A tyrosine at the end of a glycine-rich stretch of helix marks this site on the target, a bacterial HPt domain-containing protein. The glycines leave backbone exposed, two leucines lie nearby, and aspartates are scattered around them.

Target sequence: MITDNDMPQGKKIIIRVDSDLEDLIPGFLENRRRDITAIFEALERSDYDYIAGTGHTMKGVGGGYGFDAITDIGGSIEAAAQQKDPVKIKHCLDELSNYLQCIEIVFEPG

Starting minibinder, 94 residues: GLSPEERRIYAEVVDMYFEQGLDFDEIARRLGAKDEAEARRYRRLAQRVLIRGLRERGVSPEVINALEEHPEEFVRAAREGRLREAIEEFERRQ

Computed backbone of the complex, before any changes:
Amino acid sequence: MITDNDMPQGKKIIIRVDSDLEDLIPGFLENRRRDITAIFEALERSDYDYIAGTGHTMKGVGGGYGFDAITDIGGSIEAAAQQKDPVKIKHCLDELSNYLQCIEIVFEPG
Amino acid sequence: GLSPEERRIYAEVVDMYFEQGLDFDEIARRLGAKDEAEARRYRRLAQRVLIRGLRERGVSPEVINALEEHPEEFVRAAREGRLREAIEEFERRQ
Repeated sequence: MITDNDMPQGKKIIIRVDSDLEDLIPGFLENRRRDITAIFEALERSDYDYIAGTGHTMKGVGGGYGFDAITDIGGSIEAAAQQKDPVKIKHCLDELSNYLQCIEIVFEPG
Repeated sequence: GLSPEERRIYAEVVDMYFEQGLDFDEIARRLGAKDEAEARRYRRLAQRVLIRGLRERGVSPEVINALEEHPEEFVRAAREGRLREAIEEFERRQ
């Protein structure tokens, strides 16, 4: 039986977000989780244009909420896709997956 | 709440995003970014300004999320004077 305590509890990255953005965060994060799956699937068909576009979107949307690492990872995915480098793309996806597991969001008044 | 800086540039960002169809990288350049550090700052500023402006106008979180991910439908509608219509159609599909 898997419990919530299976994850590392002492490793976290604090992201402070303006509380009036709170209702946007679940959709934003779910889109990032879907991106991971979608990019793995695109790699199987060598669809580097899709991967580059997804990386570009990720780079563009992460910063407004305070997820600078998502912006950086998105840019790395875009660049790796432009170079058709599947090994680098997979490393970036591992980095993104780990980041999403390690963030803790604190909502604060603006 | 929009900061004073955010309020000052809101109209420019909305025009660049909706009327000109520019992404946040290009908007950052138009706002004056000269290197990667400035580009990152201006992308963040433009995005925050757009999000908060849309919220002030009552746009739902689902629409804001969709607009950020796939802006093309909404940009086309805005250029045609139908942005509110497009938003309402998107909300009905949800």

The binder meets that tyrosine, Y65, and its surroundings with helices 3 and 4. All structures and binding outcomes here are computed predictions, with no experimental measurement behind them. Each variant is compared with the parent sequence, meaning the best design so far.

## Variant 1: R44M

R44, in binder helix 3, forms a salt bridge with target D68 and a hydrogen bond to the backbone of target G63. With methionine there, the design ranks about the same, and the parent sequence stays. M44 rests against target G63 and G64, so packing may make up for the lost polar contacts.

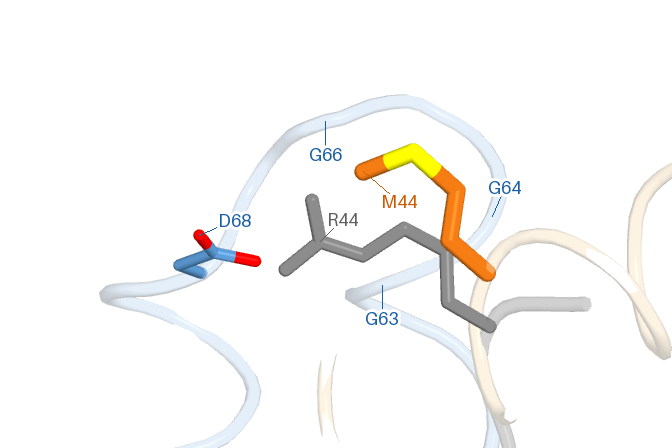
R44M, with the old side chain gray, the new one orange, and target G63, G64 and D68 blue. These views use one predicted model apiece and draw its polar contacts as dashes; the text goes by what most predictions agree on, which may be fewer bonds.

## Variant 2: Q47M and E69S

Binder Q47 hydrogen-bonds to the backbone of target V61 and G64, while binder E69 touches target N31 and pairs with R32. Changed together, they give a variant that ranks worse. M47 keeps the packing without the hydrogen bonds, and S69 only grazes N31. Either polar loss could be responsible, despite new contacts elsewhere.

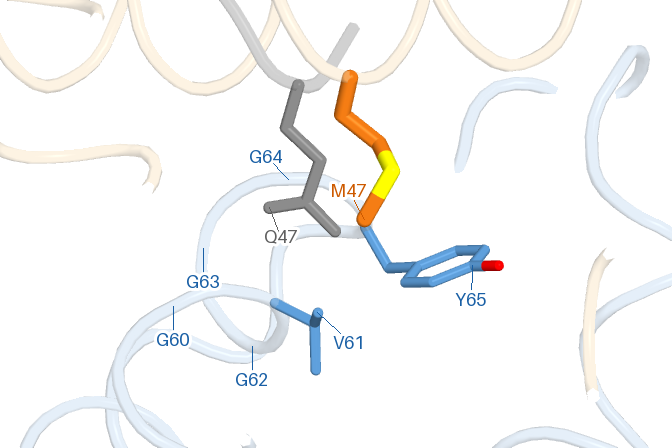
Q47M beside target G60 through Y65.

## Variant 3: R44E

This change reverses the charge of binder R44, the partner of target D68. The ranking is essentially unchanged. E44 lies against target G63 and G64 with its negative charge near D68, which suggests that the salt bridge contributes little in this parent sequence.

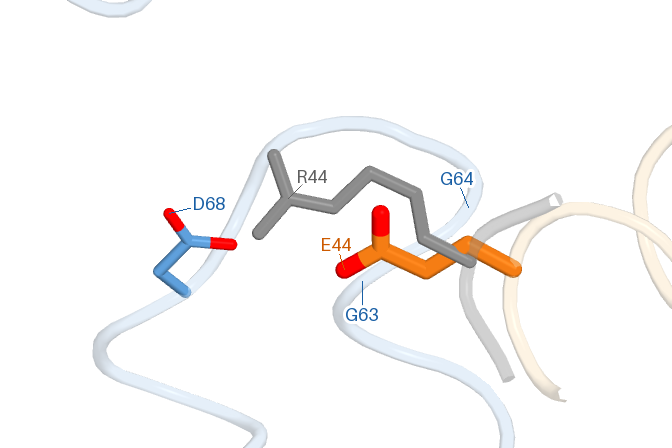
R44E with target G63, G64 and D68.

## Variant 4: E68A

E68, in binder helix 4, leans on target Y65 and hydrogen-bonds to it. Trimmed to alanine, it ranks worse. A68 scarcely reaches target V61 or Y65. Binder N65 picks up a hydrogen bond to the tyrosine, but this apparently cannot replace the glutamate.

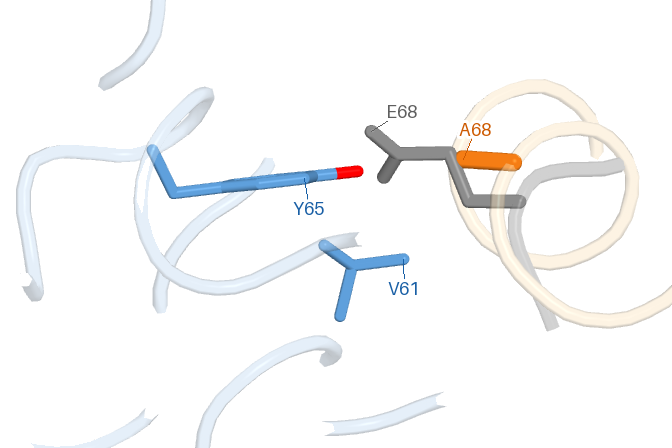
E68A with target V61 and Y65.

## Variant 5: E68D

Aspartate keeps the charge of binder E68, the partner of target Y65, on a side chain one carbon shorter. The variant ranks worse. The hydrogen bond survives, but the packing moves from the tyrosine to target V61, so reach probably matters along with the carboxylate.

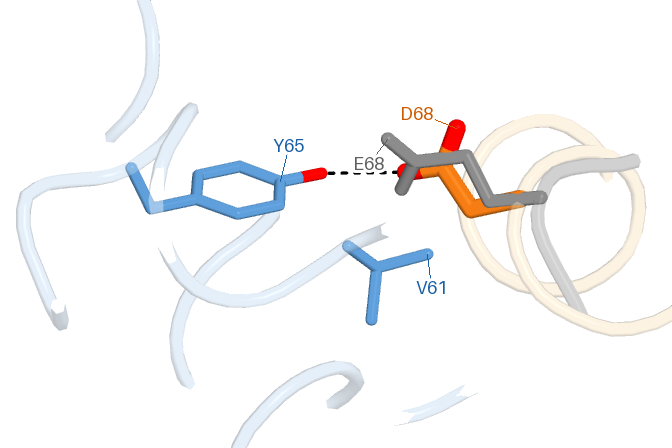
E68D beside target V61 and Y65.

## Variant 6: E69D

The same shortening is applied to binder E69, which touches target N31, pairs with R32 and sits near the like-charged D35. The result ranks level with the parent sequence and is not kept. D69 preserves all these relationships, which likely explains the tolerance.

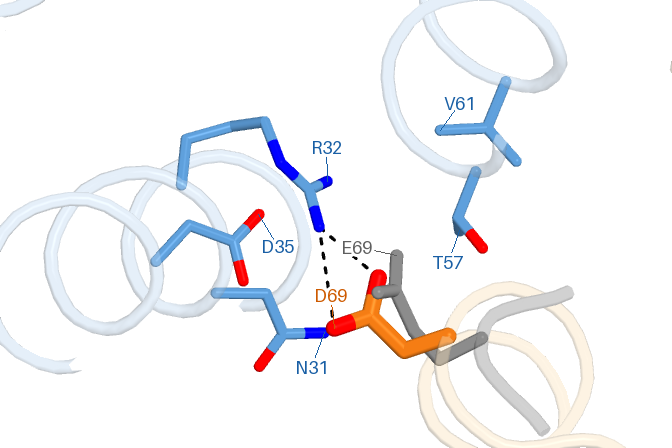
E69D with target N31, R32 and D35.

## Variant 7: P61E

P61, in binder helix 4, rests against target D23. Glutamate in its place ranks far worse, and the binder can no longer be placed reliably on the target. Repulsion from that aspartate is one possible cause, and the loss of proline's backbone rigidity is another.

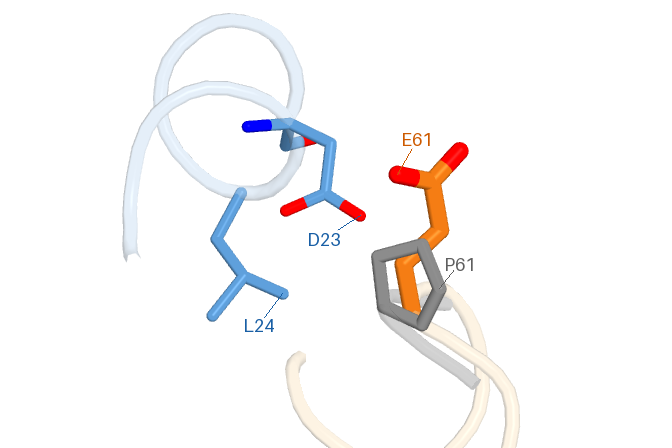
P61E near target D23 and L24.

## Variant 8: R48Y

Binder R48, in helix 3, hydrogen-bonds to the backbone of target G64. Tyrosine here ranks better, and R48Y enters the parent sequence. Y48 hydrogen-bonds to target D18 and lies against D18, L21 and G64, while binder R52 gains contact with target D20. The benefit could come from this new fit or simply from removing the arginine.

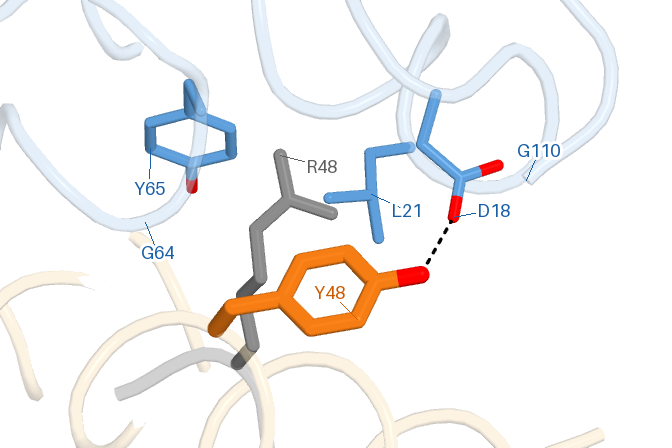
R48Y among target D18, L21, G64 and Y65.

## Variant 9: E68M

Binder E68 now touches target V61 as well as bonding to Y65. Methionine, long but nonpolar, ranks worse. It makes only a glancing contact with V61. Taken with the alanine and aspartate results, this suggests that the position needs both glutamate's length and its polar tip.

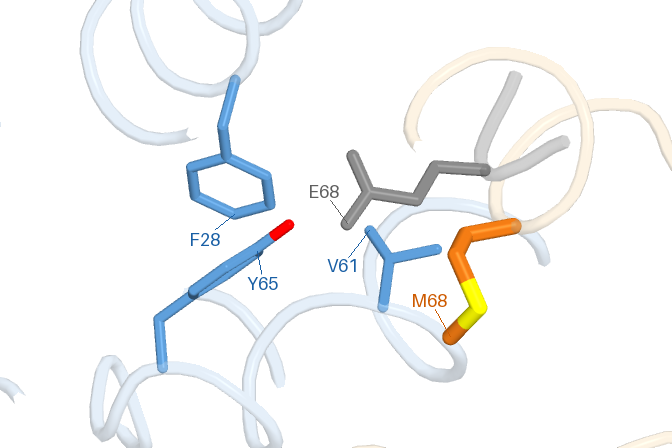
E68M with target F28, V61 and Y65.

## Variant 10: N65H

In the current parent sequence, N65 of binder helix 4 touches only target G27. The histidine variant ranks better and is carried forward. H65 hydrogen-bonds to the backbone of target L24 and settles against L24, G27 and F28. Its flat, polar ring probably suits the shallow surface that a glycine leaves on a helix.

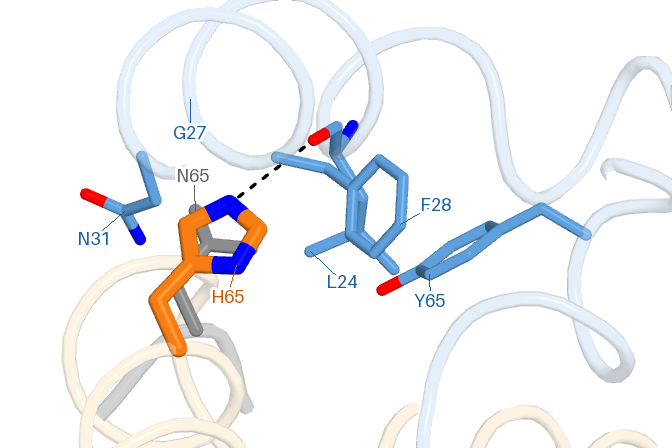
N65H against target L24, G27 and F28.

## Variant 11: Y48S

Serine removes the ring of binder Y48, which contacts target D18, L21 and G64. The design ranks about the same, so Y48 stays. S48 just brushes G64, and the backbone of binder G1 gains a hydrogen bond to target D20. The ring's contacts thus seem dispensable, and the earlier gain may owe more to losing arginine.

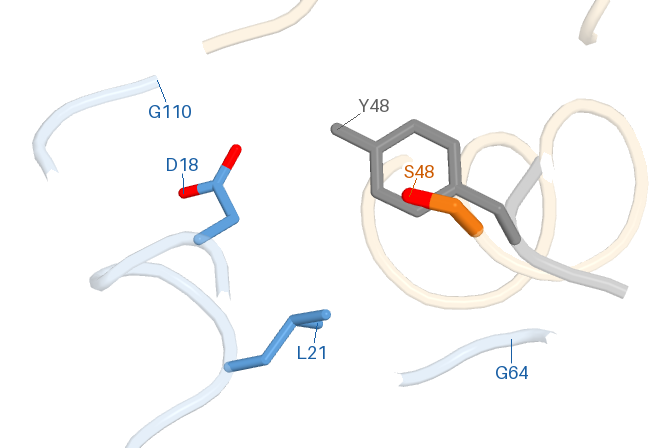
Y48S with target D18, L21 and G64.

## Variant 12: Y48H and I64T

Histidine replaces binder Y48, next to target D18, L21 and G64, and threonine replaces binder I64, which sits on target L24. The pair ranks far worse. H48 hydrogen-bonds to the G64 backbone, and T64 still touches L24. Since position 48 tolerates serine, a smaller, more polar neighbor for the leucine is a plausible cause, but neither change is tested alone.

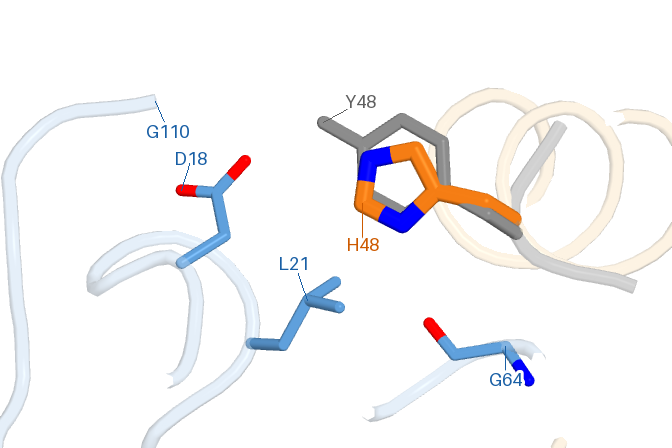
Y48H beside target D18, L21 and G64.

## Variant 13: I51R

Binder I51, in helix 3, lies against target Y65. With arginine, the design ranks worse. R51 keeps that contact and adds hydrogen bonds to the backbone of target V61 and G63, while binder D25 loses a salt bridge to target K59. Burying a charge beside the tyrosine may cost more than the new bonds repay.

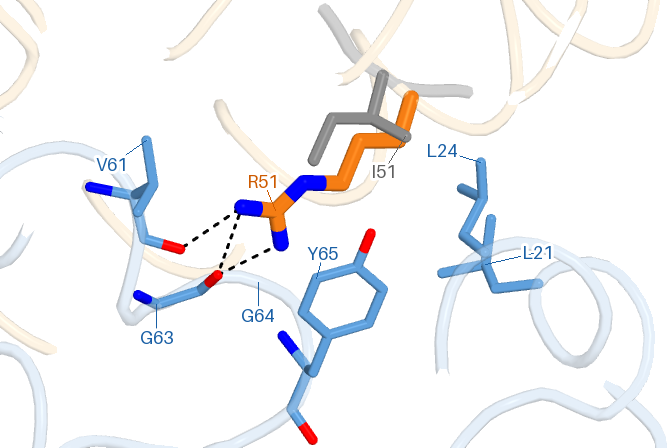
I51R among target L21, V61, G63 and Y65.

## Variant 14: H65A

Alanine strips binder H65 of the ring that covers target L24, G27 and F28. This ranks far worse. A65 makes no lasting contact with the target, and binder P61 loses touch with L24. The result supports the idea that histidine anchors helix 4 through its packing and hydrogen bond.

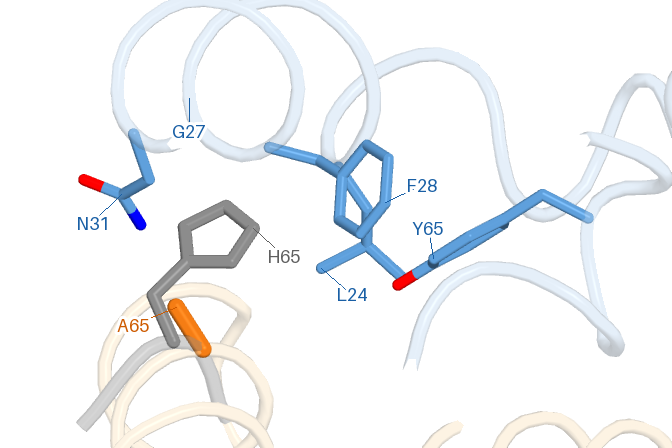
H65A with target L24, G27 and F28.

## Variant 15: Q47L and E69A

Binder Q47 now hydrogen-bonds to the backbone of target G60, G63 and G64, and binder E69 still pairs with target R32. Making both nonpolar ranks far worse, with no dependable prediction of how the proteins meet. Losing polar contacts on both helices at once may be the reason, though the two changes cannot be separated.

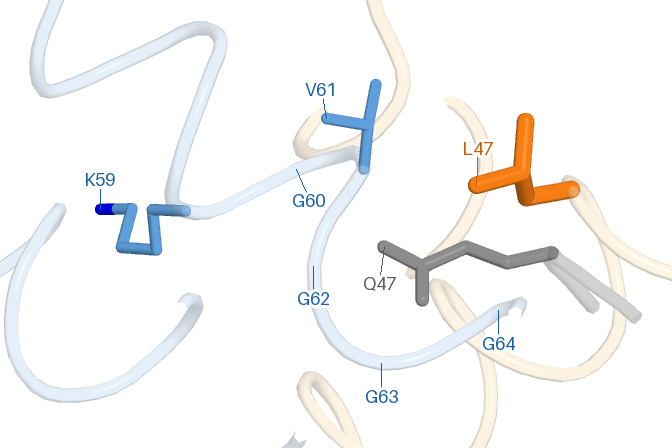
Q47L near target K59 through G64.

## Variant 16: R44Y

Binder R44 now rests on target G63 while pairing with D68. A tyrosine there ranks far worse. Y44 touches target G63, D68 and T71, so the contacts alone do not explain the drop. Methionine and glutamate give up the salt bridge harmlessly in the starting design, which hints that the rigid ring is the problem.

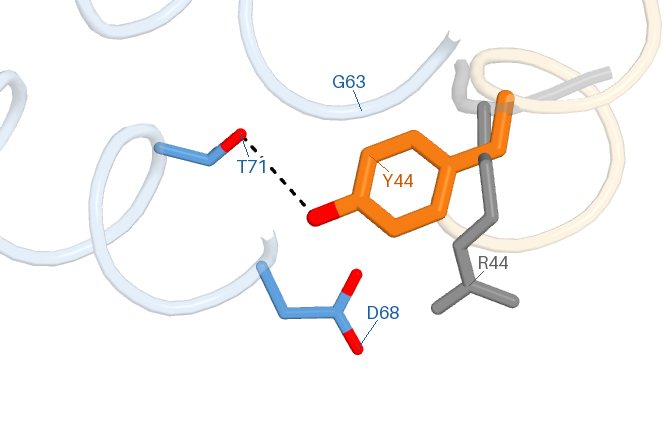
R44Y with target G63, D68 and T71.

## Variant 17: R44I

Isoleucine replaces the same binder arginine beside target G63 and D68. It ranks far worse, and the modelled complex becomes uncertain. Isoleucine branches close to the backbone, whereas the side chains tolerated here are flexible, so shape may be decisive. The parent sequence has also changed since those earlier tests.

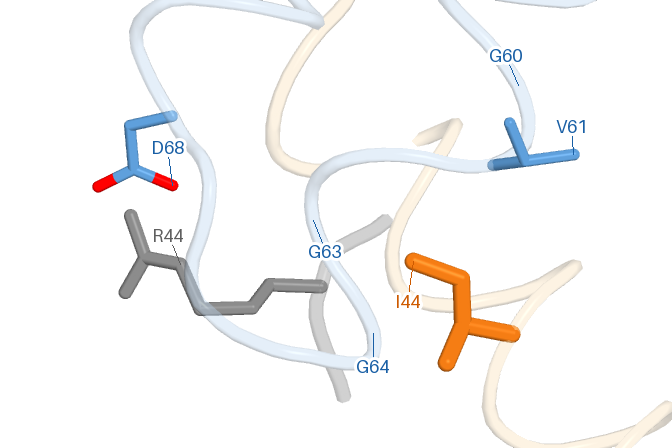
R44I laid onto the parent sequence's pose, near target G63, G64 and D68.

## Variant 18: R44K and Q47Y

Lysine replaces binder R44, the partner of target D68, and tyrosine replaces binder Q47, which bonds to the backbone of target G60, G63 and G64. The combination ranks better and becomes the parent sequence. K44 retains the salt bridge and the contact with G63. Y47 trades the hydrogen bonds for packing against target V61, G64 and Y65. A broad ring plausibly suits this glycine-rich surface, but the credit belongs to the pair.

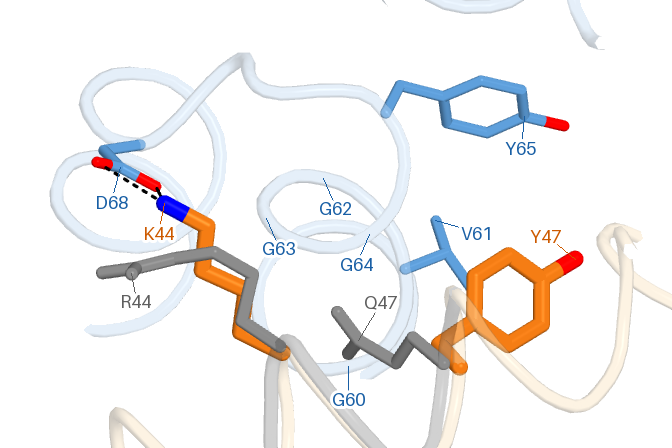
Q47Y and R44K with target G60 through Y65 and D68.

## What this target wants

The best design carries R44K, Q47Y, R48Y and N65H. It ranks far better than the start, and its interface is predicted with confidence.

Final sequence: GLSPEERRIYAEVVDMYFEQGLDFDEIARRLGAKDEAEARRYRKLAYYVLIRGLRERGVSPEVIHALEEHPEEFVRAAREGRLREAIEEFERRQ

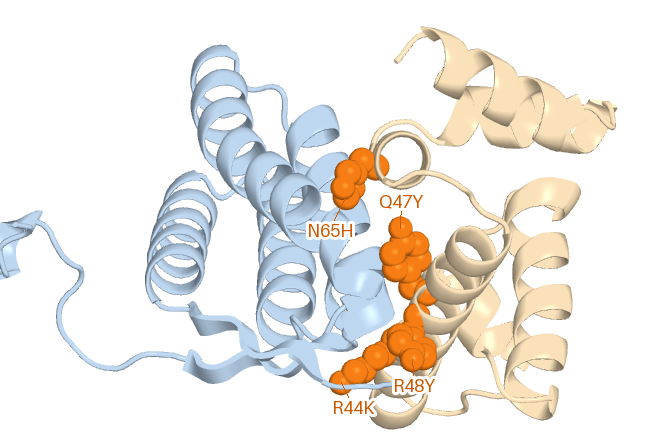
The final complex, with the target pale blue, the binder pale orange, and side chains that differ from the start as orange spheres.

On binder helix 4, the predictions favor histidine at 65 against target L24, G27 and F28, and glutamate at 68 reaching target Y65. They also favor keeping proline at binder position 61 and, less certainly, isoleucine at 64. Either acidic residue serves at 69, opposite target R32.

On binder helix 3, they favor nonpolar isoleucine at 51 and a long, flexible side chain at 44, with lysine there and tyrosine at 47 the best pairing tried. Position 48 does better with tyrosine than arginine, though serine serves about as well as tyrosine. Binder R40, R52 and R55 pair with target aspartates in the modelled complex, but no variant tests them.

The binder changes to avoid, by these predictions, are tyrosine or isoleucine at 44, arginine at 51, glutamate at 61, removal of the ring at 65, and a shorter or nonpolar side chain at 68.